The surface that the binder covers on the target, an anti-sigma factor antagonist from Bacteroidota, is a largely greasy patch on its helices, edged by small polar residues and a neighbouring loop. Proteins of this class typically bind anti-sigma factors and so set sigma factors free. The binder is a nanobody, numbered here sequentially along the chain. The structures are all modelled, and every effect on binding is a prediction drawn from those models, not a measurement.

Target sequence: MALVIKIKEVNNVVLIALNGNLDTNTAPDAETEINNLLDKGTKKIIINLENTKYVSSAGLRIFLATAKKMTAASGAVKLCCANDVVQEILDISGFSSILDVKPTEKEALEDI

Starting binder: EVQLVESGGGLVQAGGSLRLSCVASGILLADGLLAWYRQPPGNERDWVATIIADDTFYADSVKGRFTVSRDNAKNTLYLQMNSLEPEDTATYYCWDLDNDIWGQGTLVTVSS

A model of the two together, with the target as the first chain:
Amino acid sequence: MALVIKIKEVNNVVLIALNGNLDTNTAPDAETEINNLLDKGTKKIIINLENTKYVSSAGLRIFLATAKKMTAASGAVKLCCANDVVQEILDISGFSSILDVKPTEKEALEDI
Amino acid sequence: EVQLVESGGGLVQAGGSLRLSCVASGILLADGLLAWYRQPPGNERDWVATIIADDTFYADSVKGRFTVSRDNAKNTLYLQMNSLEPEDTATYYCWDLDNDIWGQGTLVTVSS
Repeated sequence: MALVIKIKEVNNVVLIALNGNLDTNTAPDAETEINNLLDKGTKKIIINLENTKYVSSAGLRIFLATAKKMTAASGAVKLCCANDVVQEILDISGFSSILDVKPTEKEALEDI
Repeated sequence: EVQLVESGGGLVQAGGSLRLSCVASGILLADGLLAWYRQPPGNERDWVATIIADDTFYADSVKGRFTVSRDNAKNTLYLQMNSLEPEDTATYYCWDLDNDIWGQGTLVTVSS
């Protein structure tokens, strides 16, 4: 309910901003948009978390599933710009060592 | 009452094995993100292992020796610890991301 998804493309990299809470109620919307990008053959995705207030298990599962699908397709996905709350969730869950997380969108773009 | 209760800790000689349990009540563990942490004496809590749905992830220091699993029918998270070393001595905690709740901990002491 409280998630606004914005998508743009820069040099064959799709940037997807998840604005709001990524939880059980909103994760299906994010999953649908990401799957649409994968169905179009998108090879490079950056998930921008700058305005993401919270991420639940449902949200983390979307990130993990996306990473698996992108690896299988010889593509890449990165997360960037997590605030202190979301970064702590990524750290305490162990996901900081599992997913490719960058502090800024610039750094994510340079490495992808 | 919503709580997580760890058990199975104790004194074990180096090279031995222990199985820790984390039983949830008042909530369902389901396919959510659950983690094991440990706090060595006089130190901060360190991430040990994470399970989300059927996927498992481990800290480098325990990879190959520890196995995390979950039995949703028993609402229980497990940590099988093999080839224990004195450095594994710590209080072990389970954590549930979506409810942001920790157990009380169970002490594991590994003697040389």

On the target, L60, L64, I89, I92 and F95 supply most of the greasy surface, S57 and S93 offer hydrogen bonds, and R61 and K68 carry positive charge. In the starting binder, L33 (CDR1) packs on S93 and F95 while its backbone hydrogen-bonds to S57. In CDR2, T50 bonds to the backbone of S93, I52 packs on L60, R61 and F95, and F57 lies against L64 and I98. In CDR3, W95 meets I92, L97 meets I89, and the D98 side chain bonds to both the side chain and the backbone of S57. The framework residues Y37, W47 and W102 complete the contact around I92 and G94.

The first variant carries I52S and W95M, which replace the side chains resting on L60, R61 and F95 and on I92. With I52S and W95M in place, the target is predicted to be engaged much worse than by the starting design, which is kept. Neither S52 nor M95 holds a steady contact, the pose shifts, and the bonds from the L33 backbone and from T50 disappear. The likely reason is the loss of greasy bulk, since serine is small and polar.

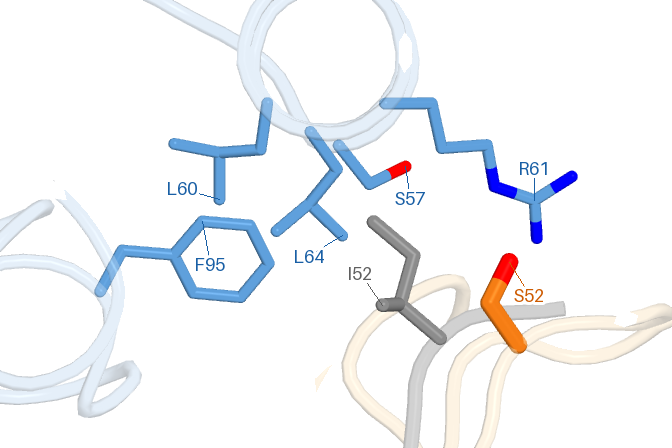
Close-up of I52S near S57, L60, R61, L64 and F95 of the target (blue), with the old side chain in gray and the new one in orange. These views use one predicted model apiece and draw its polar contacts as dashes; the text counts only contacts that most of the models share.

The second variant combines D31N in CDR1 with A53G in CDR2; D31 and A53 each lie only lightly against R61. D31N and A53G together appear to have no effect on predicted binding, and the starting design stays the reference. N31 now packs on R61, while G53 has no lasting contact. Both changes are small and sit where the original side chains contribute little, which probably explains the even result.

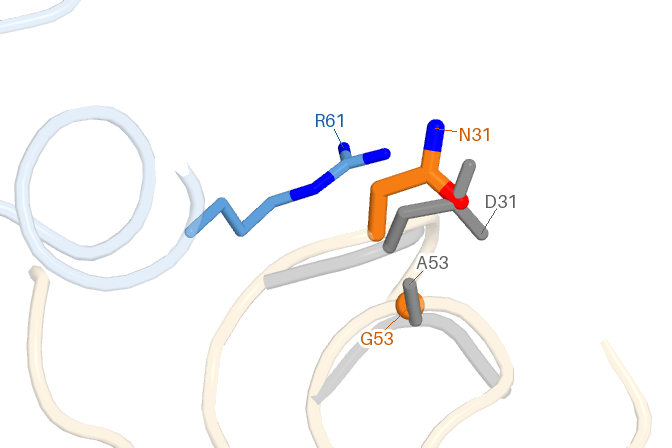
Close-up of D31N and A53G beside R61 of the target.

D31W and D98S come next. D31 grazes R61, whereas D98 makes the paired hydrogen bonds to S57 and packs against it. If D31W and D98S are introduced into the binder, binding to the target is expected to weaken greatly, so the starting design is retained. The model finds no trustworthy placement for this variant, so its new contacts cannot be read. Losing the negative charge of D98 is a plausible cause, though W31 could also contribute.

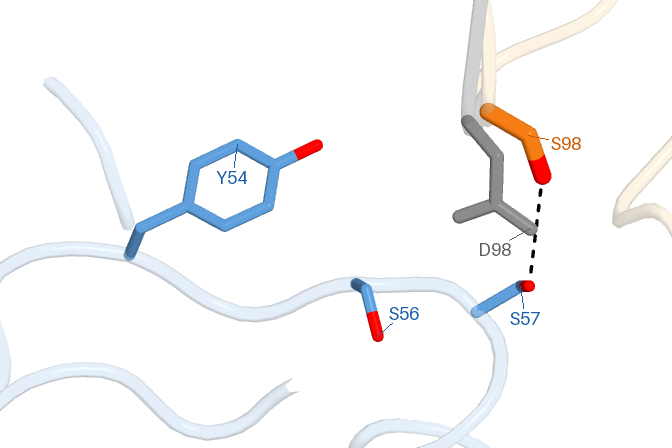
Close-up of D98S near Y54, S56 and S57 of the target.

The following variant keeps D98S but pairs it with D31Q, a smaller polar replacement at the position that brushes R61. With D31Q and D98S in place, the target is predicted to be engaged much worse than by the best design so far, still the starting one. Again the modelled pose is unreliable. D98S is common to both variants while the partner differs, which points towards the S57 contact without proving it.

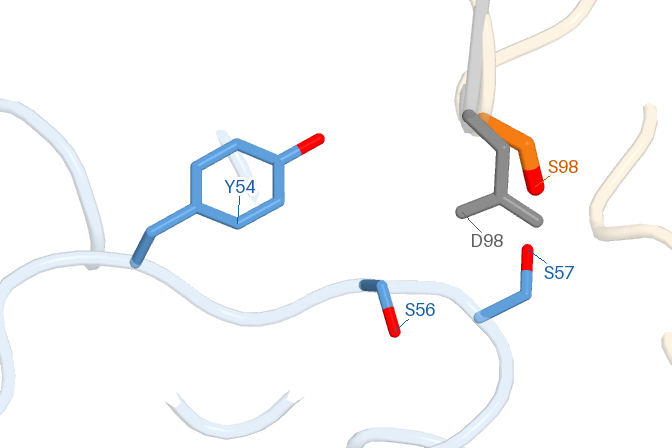
Close-up of D98S, with the variant laid onto the earlier design's pose, near Y54, S56 and S57 of the target.

I52V and D55R both fall in CDR2. I52 packs on L60, R61 and F95; D55 packs on L64 and forms a salt bridge with K68. I52V and D55R appear to impair predicted binding, and the starting design is kept. V52 has no steady contact and R55 only grazes I98. Valine's shorter greasy side chain probably covers less of the patch than isoleucine does, but the share due to each mutation is unknown.

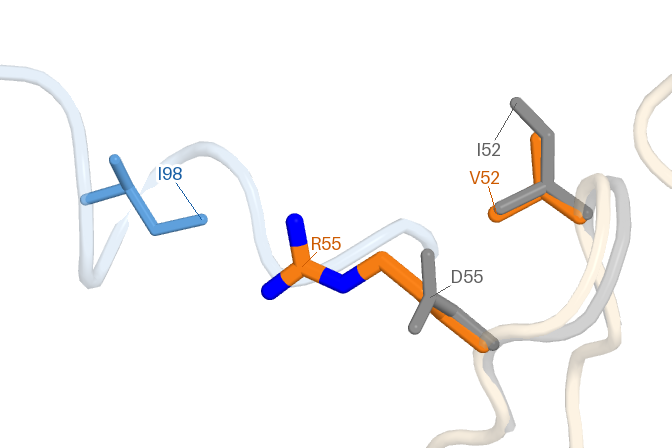
Close-up of I52V and D55R beside I98 of the target, with the old binder laid onto the new pose.

The next variant brings in D31Y and A53W, both aromatic replacements at positions that only brush R61. If D31Y and A53W are introduced into the binder, binding to the target is predicted to improve, and the pair is carried forward. W53 packs on S57, A58 and R61, whereas Y31 finds no steady contact. F57 moves from L64 to G94 and F95, and L97 gives up I89. The broad face of tryptophan likely covers surface that alanine leaves open, although the two mutations are not separated.

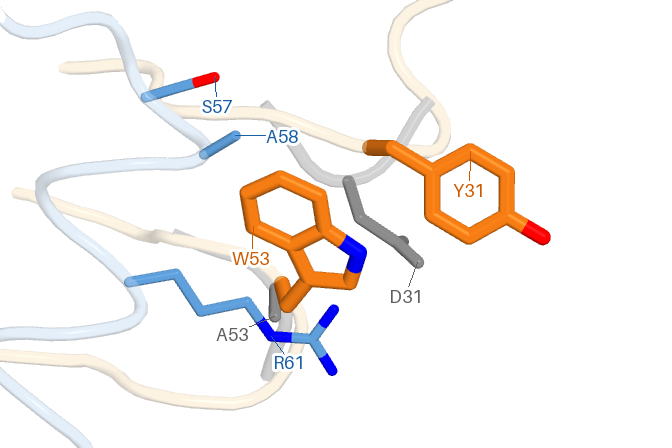
Close-up of A53W and D31Y near S57, A58 and R61 of the target.

On this new background, L33T and D98S are tested. L33 packs on S93 and F95, and D98 still bonds to S57. With L33T and D98S in place, the target is predicted to be engaged much worse than by the best design so far, which remains the Y31/W53 binder. T33 bonds to S57 through both backbone and side chain but no longer packs on S93 or F95; S98 has no steady contact, and W53 slips off S57. The added polar contact from T33 evidently does not compensate for what the pair removes.

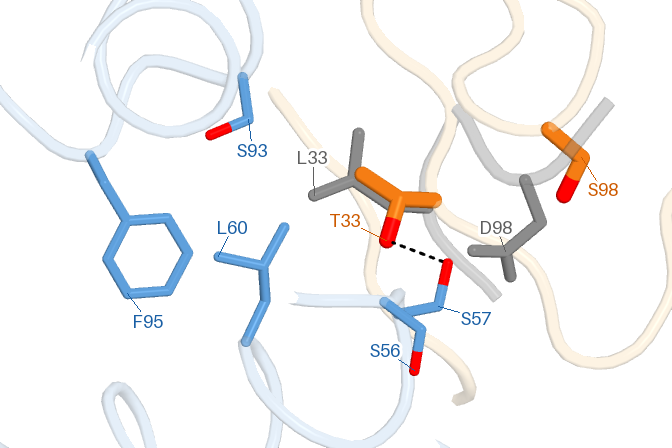
Close-up of L33T and D98S near S56, S57, L60, S93 and F95 of the target.

L33S and I52L follow. L33 covers S93 and F95, while I52 covers L60, R61 and F95. L33S and I52L appear to impair predicted binding severely, and the Y31/W53 binder is kept. No dependable pose emerges, so the contacts offer no direct explanation. Since I52L keeps a greasy side chain of the same size, the small polar S33 is the more likely source of trouble.

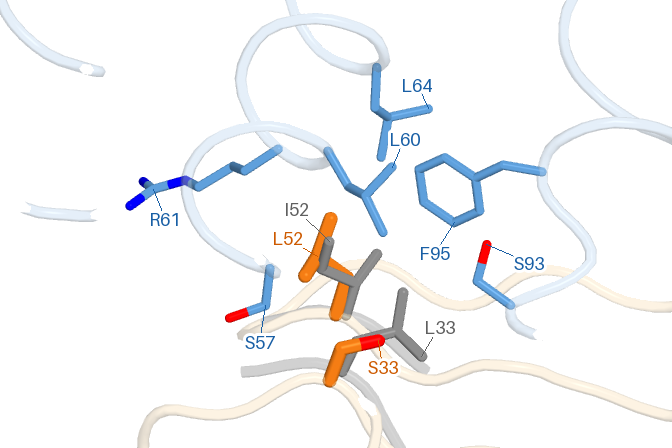
Close-up of I52L and L33S near S57, L60, R61, L64, S93 and F95 of the target.

The next pair is G32L and I52Y. G32 lies lightly against S57, and I52 again rests on L60, R61 and F95. If G32L and I52Y are introduced into the binder, binding to the target is predicted to weaken greatly; the Y31/W53 binder stays in front. The variant has no pose that can be trusted. Both new side chains are larger than the old ones, so crowding is possible, but the model cannot confirm it.

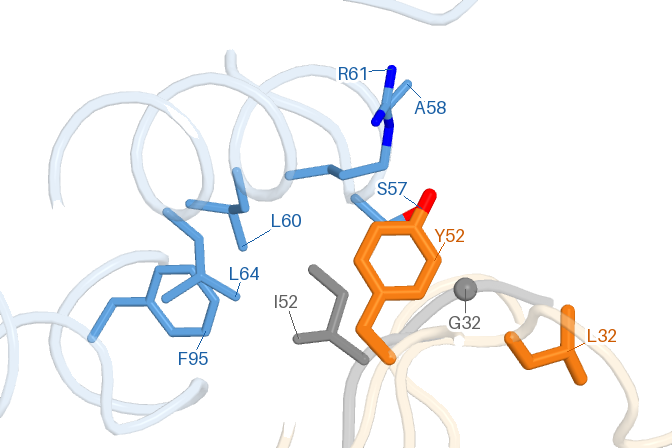
Close-up of I52Y and G32L near S57, A58, L60, R61, L64 and F95 of the target.

G32Q and D98H alter two neighbours of S57: G32 grazes it, and D98 holds it by hydrogen bonds. With G32Q and D98H in place, the target is predicted to be engaged much worse than by the best design so far, which is unchanged. The placement is once more uncertain. Histidine can form hydrogen bonds but lacks the negative charge of aspartate, a difference that may matter here, though G32Q shares the suspicion.

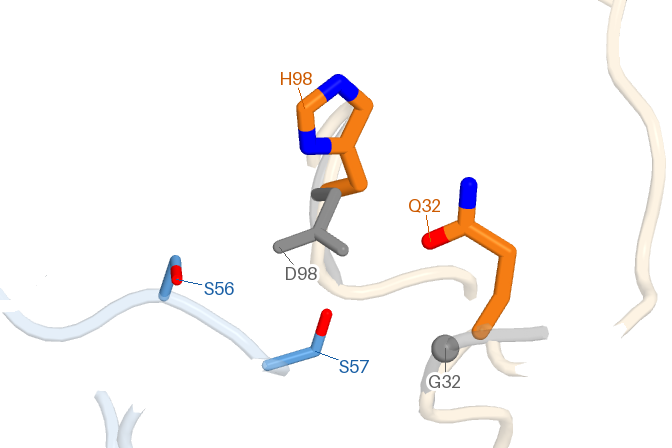
Close-up of D98H and G32Q near S56 and S57 of the target.

D55K and D100N both remove a negative charge. D55 packs on L64 and pairs with K68; D100, in CDR3, has no steady contact. D55K and D100N together appear to improve binding to the target in the prediction, and both are carried forward. The pose shifts: N100 now packs on Y54, Y37 bonds to E88, T50 bonds to the backbone of I92, and W47 moves from G94 to I92. K55 touches nothing steadily, so the salt bridge seems dispensable in this combination, and the gain may owe more to the rearranged contacts.

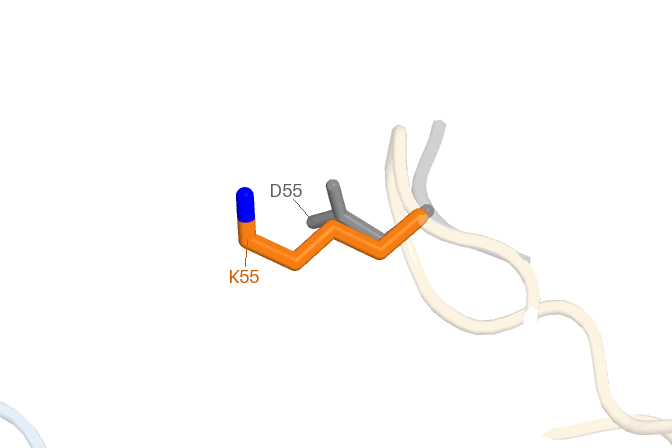
Close-up of D55K, with the old binder laid onto the new pose and no target residue close enough to be drawn.

In this shifted pose I52 only brushes L60 and S93, and F57 packs on S93 and G94. The next variant carries I52T and F57L. If I52T and F57L are introduced into the binder, binding to the target is predicted to weaken, so the K55/N100 binder is kept. T52 still grazes S93, L57 keeps S93 but leaves G94, and Y31 gains a backbone bond to R61. The reduced greasy and aromatic surface in CDR2 is a reasonable explanation.

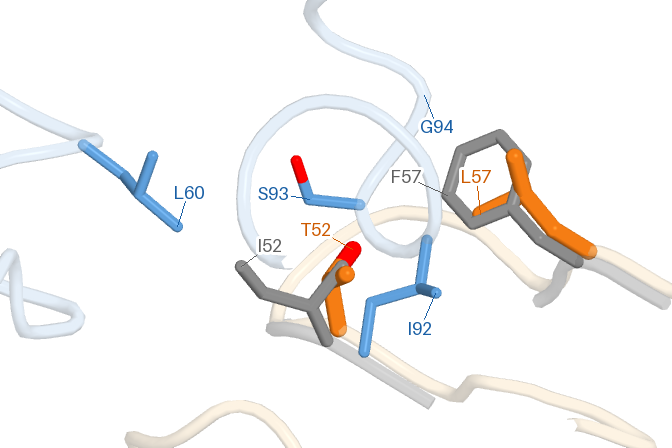
Close-up of F57L and I52T near L60, I92, S93 and G94 of the target.

W53G and N100D are next. W53 now spans L60, R61, L64 and F95, and N100 packs on Y54. With W53G and N100D in place, the target is predicted to be engaged much worse than by the best design so far, which stands. G53 merely grazes R61, and D100 has no steady contact. Glycine has no side chain to replace the tryptophan's wide greasy cover, a likely cause, with the loss at Y54 possibly adding to it.

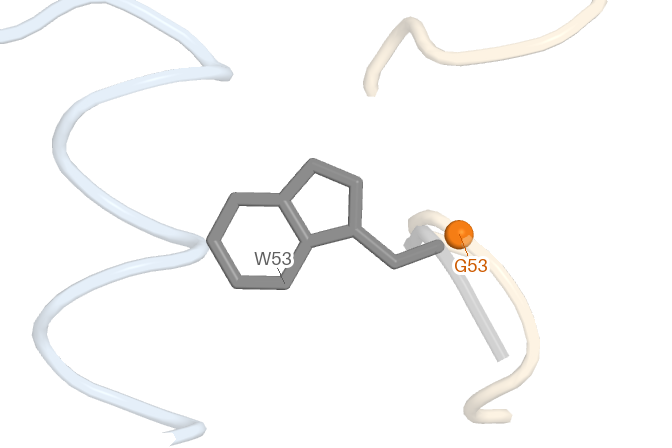
Close-up of W53G, with the old binder laid onto the new pose and no target residue close enough to be drawn.

T50I is combined with D98S. The T50 side chain bonds to the backbone of I92 and packs on that residue, while D98 holds S57. T50I and D98S appear to impair predicted binding severely, and the K55/N100 binder remains the reference. The model settles on no reliable pose. Isoleucine cannot form the hydrogen bond that threonine makes, and D98S again removes a charge, so either mutation could be responsible.

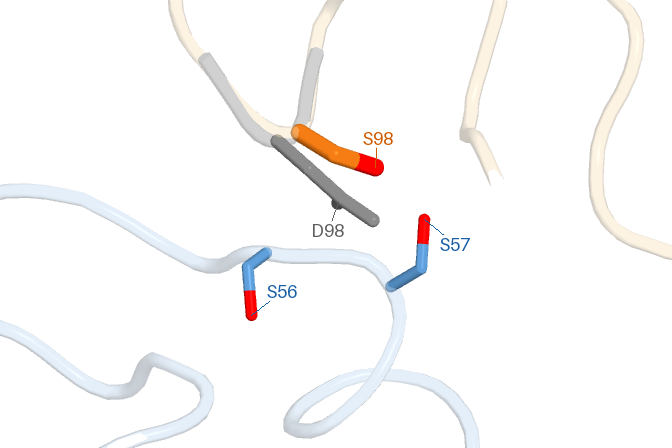
Close-up of D98S, with the variant laid onto the earlier design's pose, near S56 and S57 of the target.

D98Q and N100Y change two CDR3 residues, one bonded to S57 and the other packed on Y54. If D98Q and N100Y are introduced into the binder, binding to the target is predicted to weaken greatly, and the best design so far is retained. Its new contacts cannot be resolved. Glutamine is polar but uncharged and longer than aspartate, so it may not replace D98; the bulk of Y100 is a second possible problem.

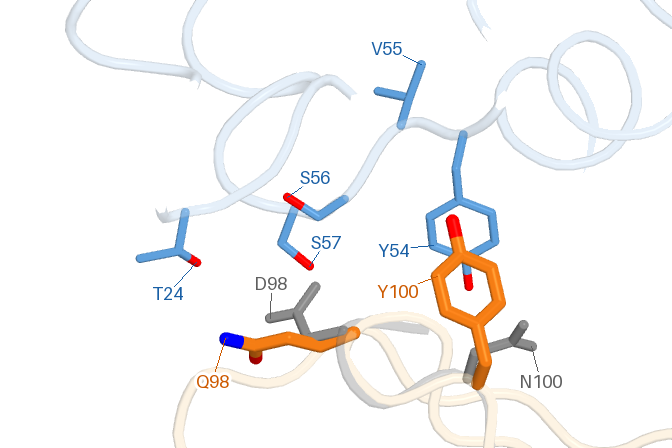
Close-up of D98Q and N100Y, with the variant laid onto the earlier design's pose, near T24, Y54, V55, S56 and S57 of the target.

T50V and L97S come together. T50 bonds to the backbone of I92, and L97 packs on Y54, S56 and I89 while its backbone bonds to Y54. With T50V and L97S in place, the target is predicted to be engaged much worse than by the best design so far, which is kept. No pose is reliable enough to interpret. Valine nearly matches threonine in size but lacks its hydroxyl, and serine is less greasy than leucine; both losses are plausible causes.

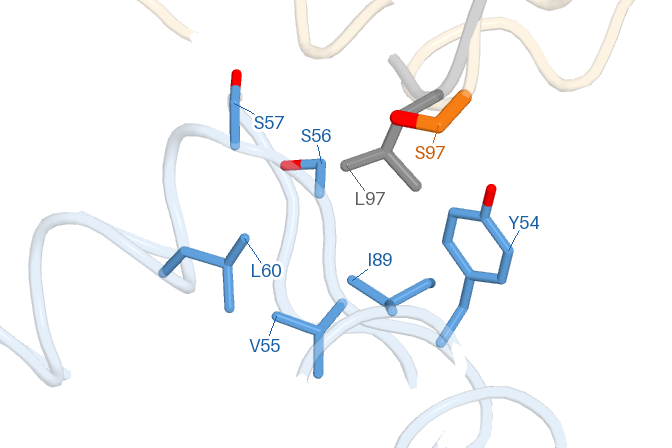
Close-up of L97S near Y54, V55, S56, S57, L60 and I89 of the target.

L29E and I52L are tried on the same background. L29, in CDR1, has no steady contact, and I52 lightly touches L60 and S93. L29E and I52L appear to improve predicted binding to the target, and both are carried forward. E29 still touches nothing steadily, while L52 brushes S57, L60, S93 and F95. The slightly wider greasy contact of L52 may help, but the contacts leave any role of E29 unexplained.

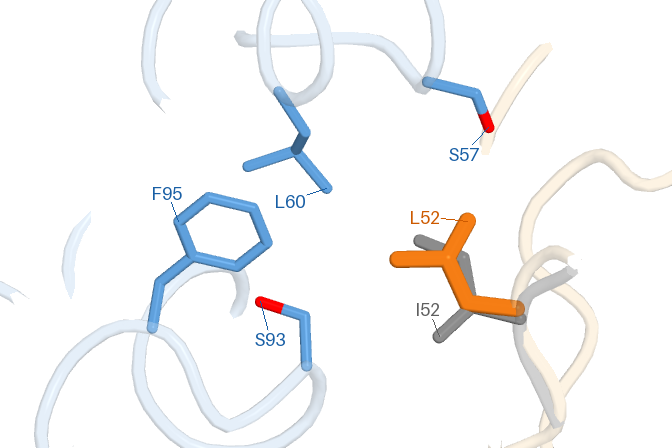
Close-up of I52L near S57, L60, S93 and F95 of the target.

G32S and F57A are then introduced. G32 lies lightly against S57, and F57 packs on S93 and G94. If G32S and F57A are introduced into the binder, binding to the target is predicted to weaken greatly, leaving the E29/L52 binder in place. S32 keeps the same light touch, but A57 packs on F95 instead, the pose shifts, and Y37 loses its bond to E88. Alanine's small side chain probably cannot fill the place of phenylalanine.

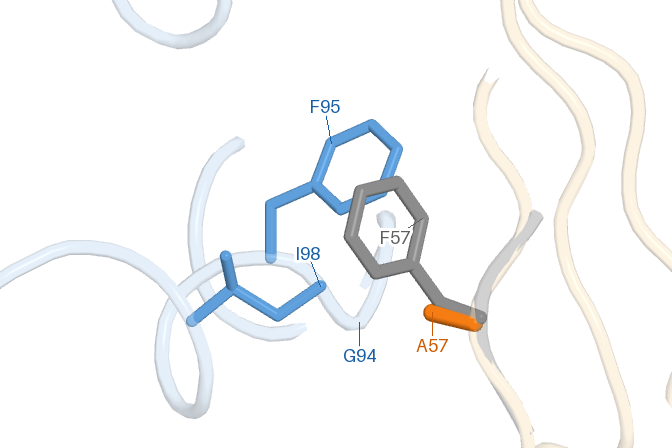
Close-up of F57A, with the old binder laid onto the new pose, near G94, F95 and I98 of the target.

The best design overall is therefore the E29/L52 binder, which combines L29E, D31Y, I52L, A53W, D55K and D100N. It is predicted to bind much better than the starting design, through an interface modelled with confidence.

Final binder: EVQLVESGGGLVQAGGSLRLSCVASGILEAYGLLAWYRQPPGNERDWVATILWDKTFYADSVKGRFTVSRDNAKNTLYLQMNSLEPEDTATYYCWDLDNNIWGQGTLVTVSS

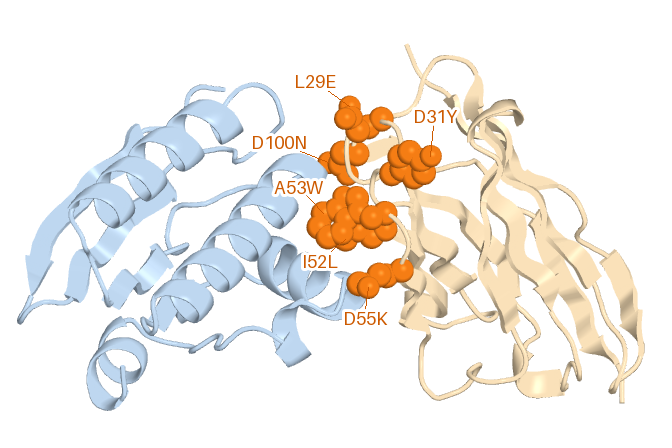
The whole final complex, with the target in pale blue, the binder in pale orange and the side chains that differ from the start as orange spheres.

What this target wants from a binder, as far as the predictions show, is greasy cover held in place by a few exact polar contacts. Position 98 gives the most consistent signal: aspartate bonds to S57, and every variant with serine, histidine or glutamine there is predicted to be much worse, whatever its partner. The predictions favor keeping that negative charge.

Position 50 favors threonine, whose side chain bonds to the target backbone; isoleucine and valine both appear in much weaker variants, though never alone. Position 53 favors a broad aromatic. Tryptophan there covers L60, R61, L64 and F95, and the variant that reduces it to glycine fares much worse, with N100D as a possible accomplice. Position 57 likewise seems to want phenylalanine rather than leucine or alanine.

Position 52 calls for a greasy side chain, with leucine present in the best design; serine, threonine, valine and tyrosine all occur in weaker variants. I52L also occurs in one poor variant, alongside L33S, which makes leucine at position 33 look worth keeping. Greasy residues at 95 and 97 are supported more weakly, by one paired variant each. N100 offers packing on Y54, but its separate value is not isolated.

The lysine at 55 is accepted in the best design even without a steady contact, whereas arginine there appears in a weaker variant. Position 32 remains open, because each replacement of its glycine comes with another disruptive candidate. Overall, the predictions favor extending greasy and aromatic cover in CDR2 while leaving D98 and T50 alone, and they advise against small or polar replacements where the binder meets the greasy patch.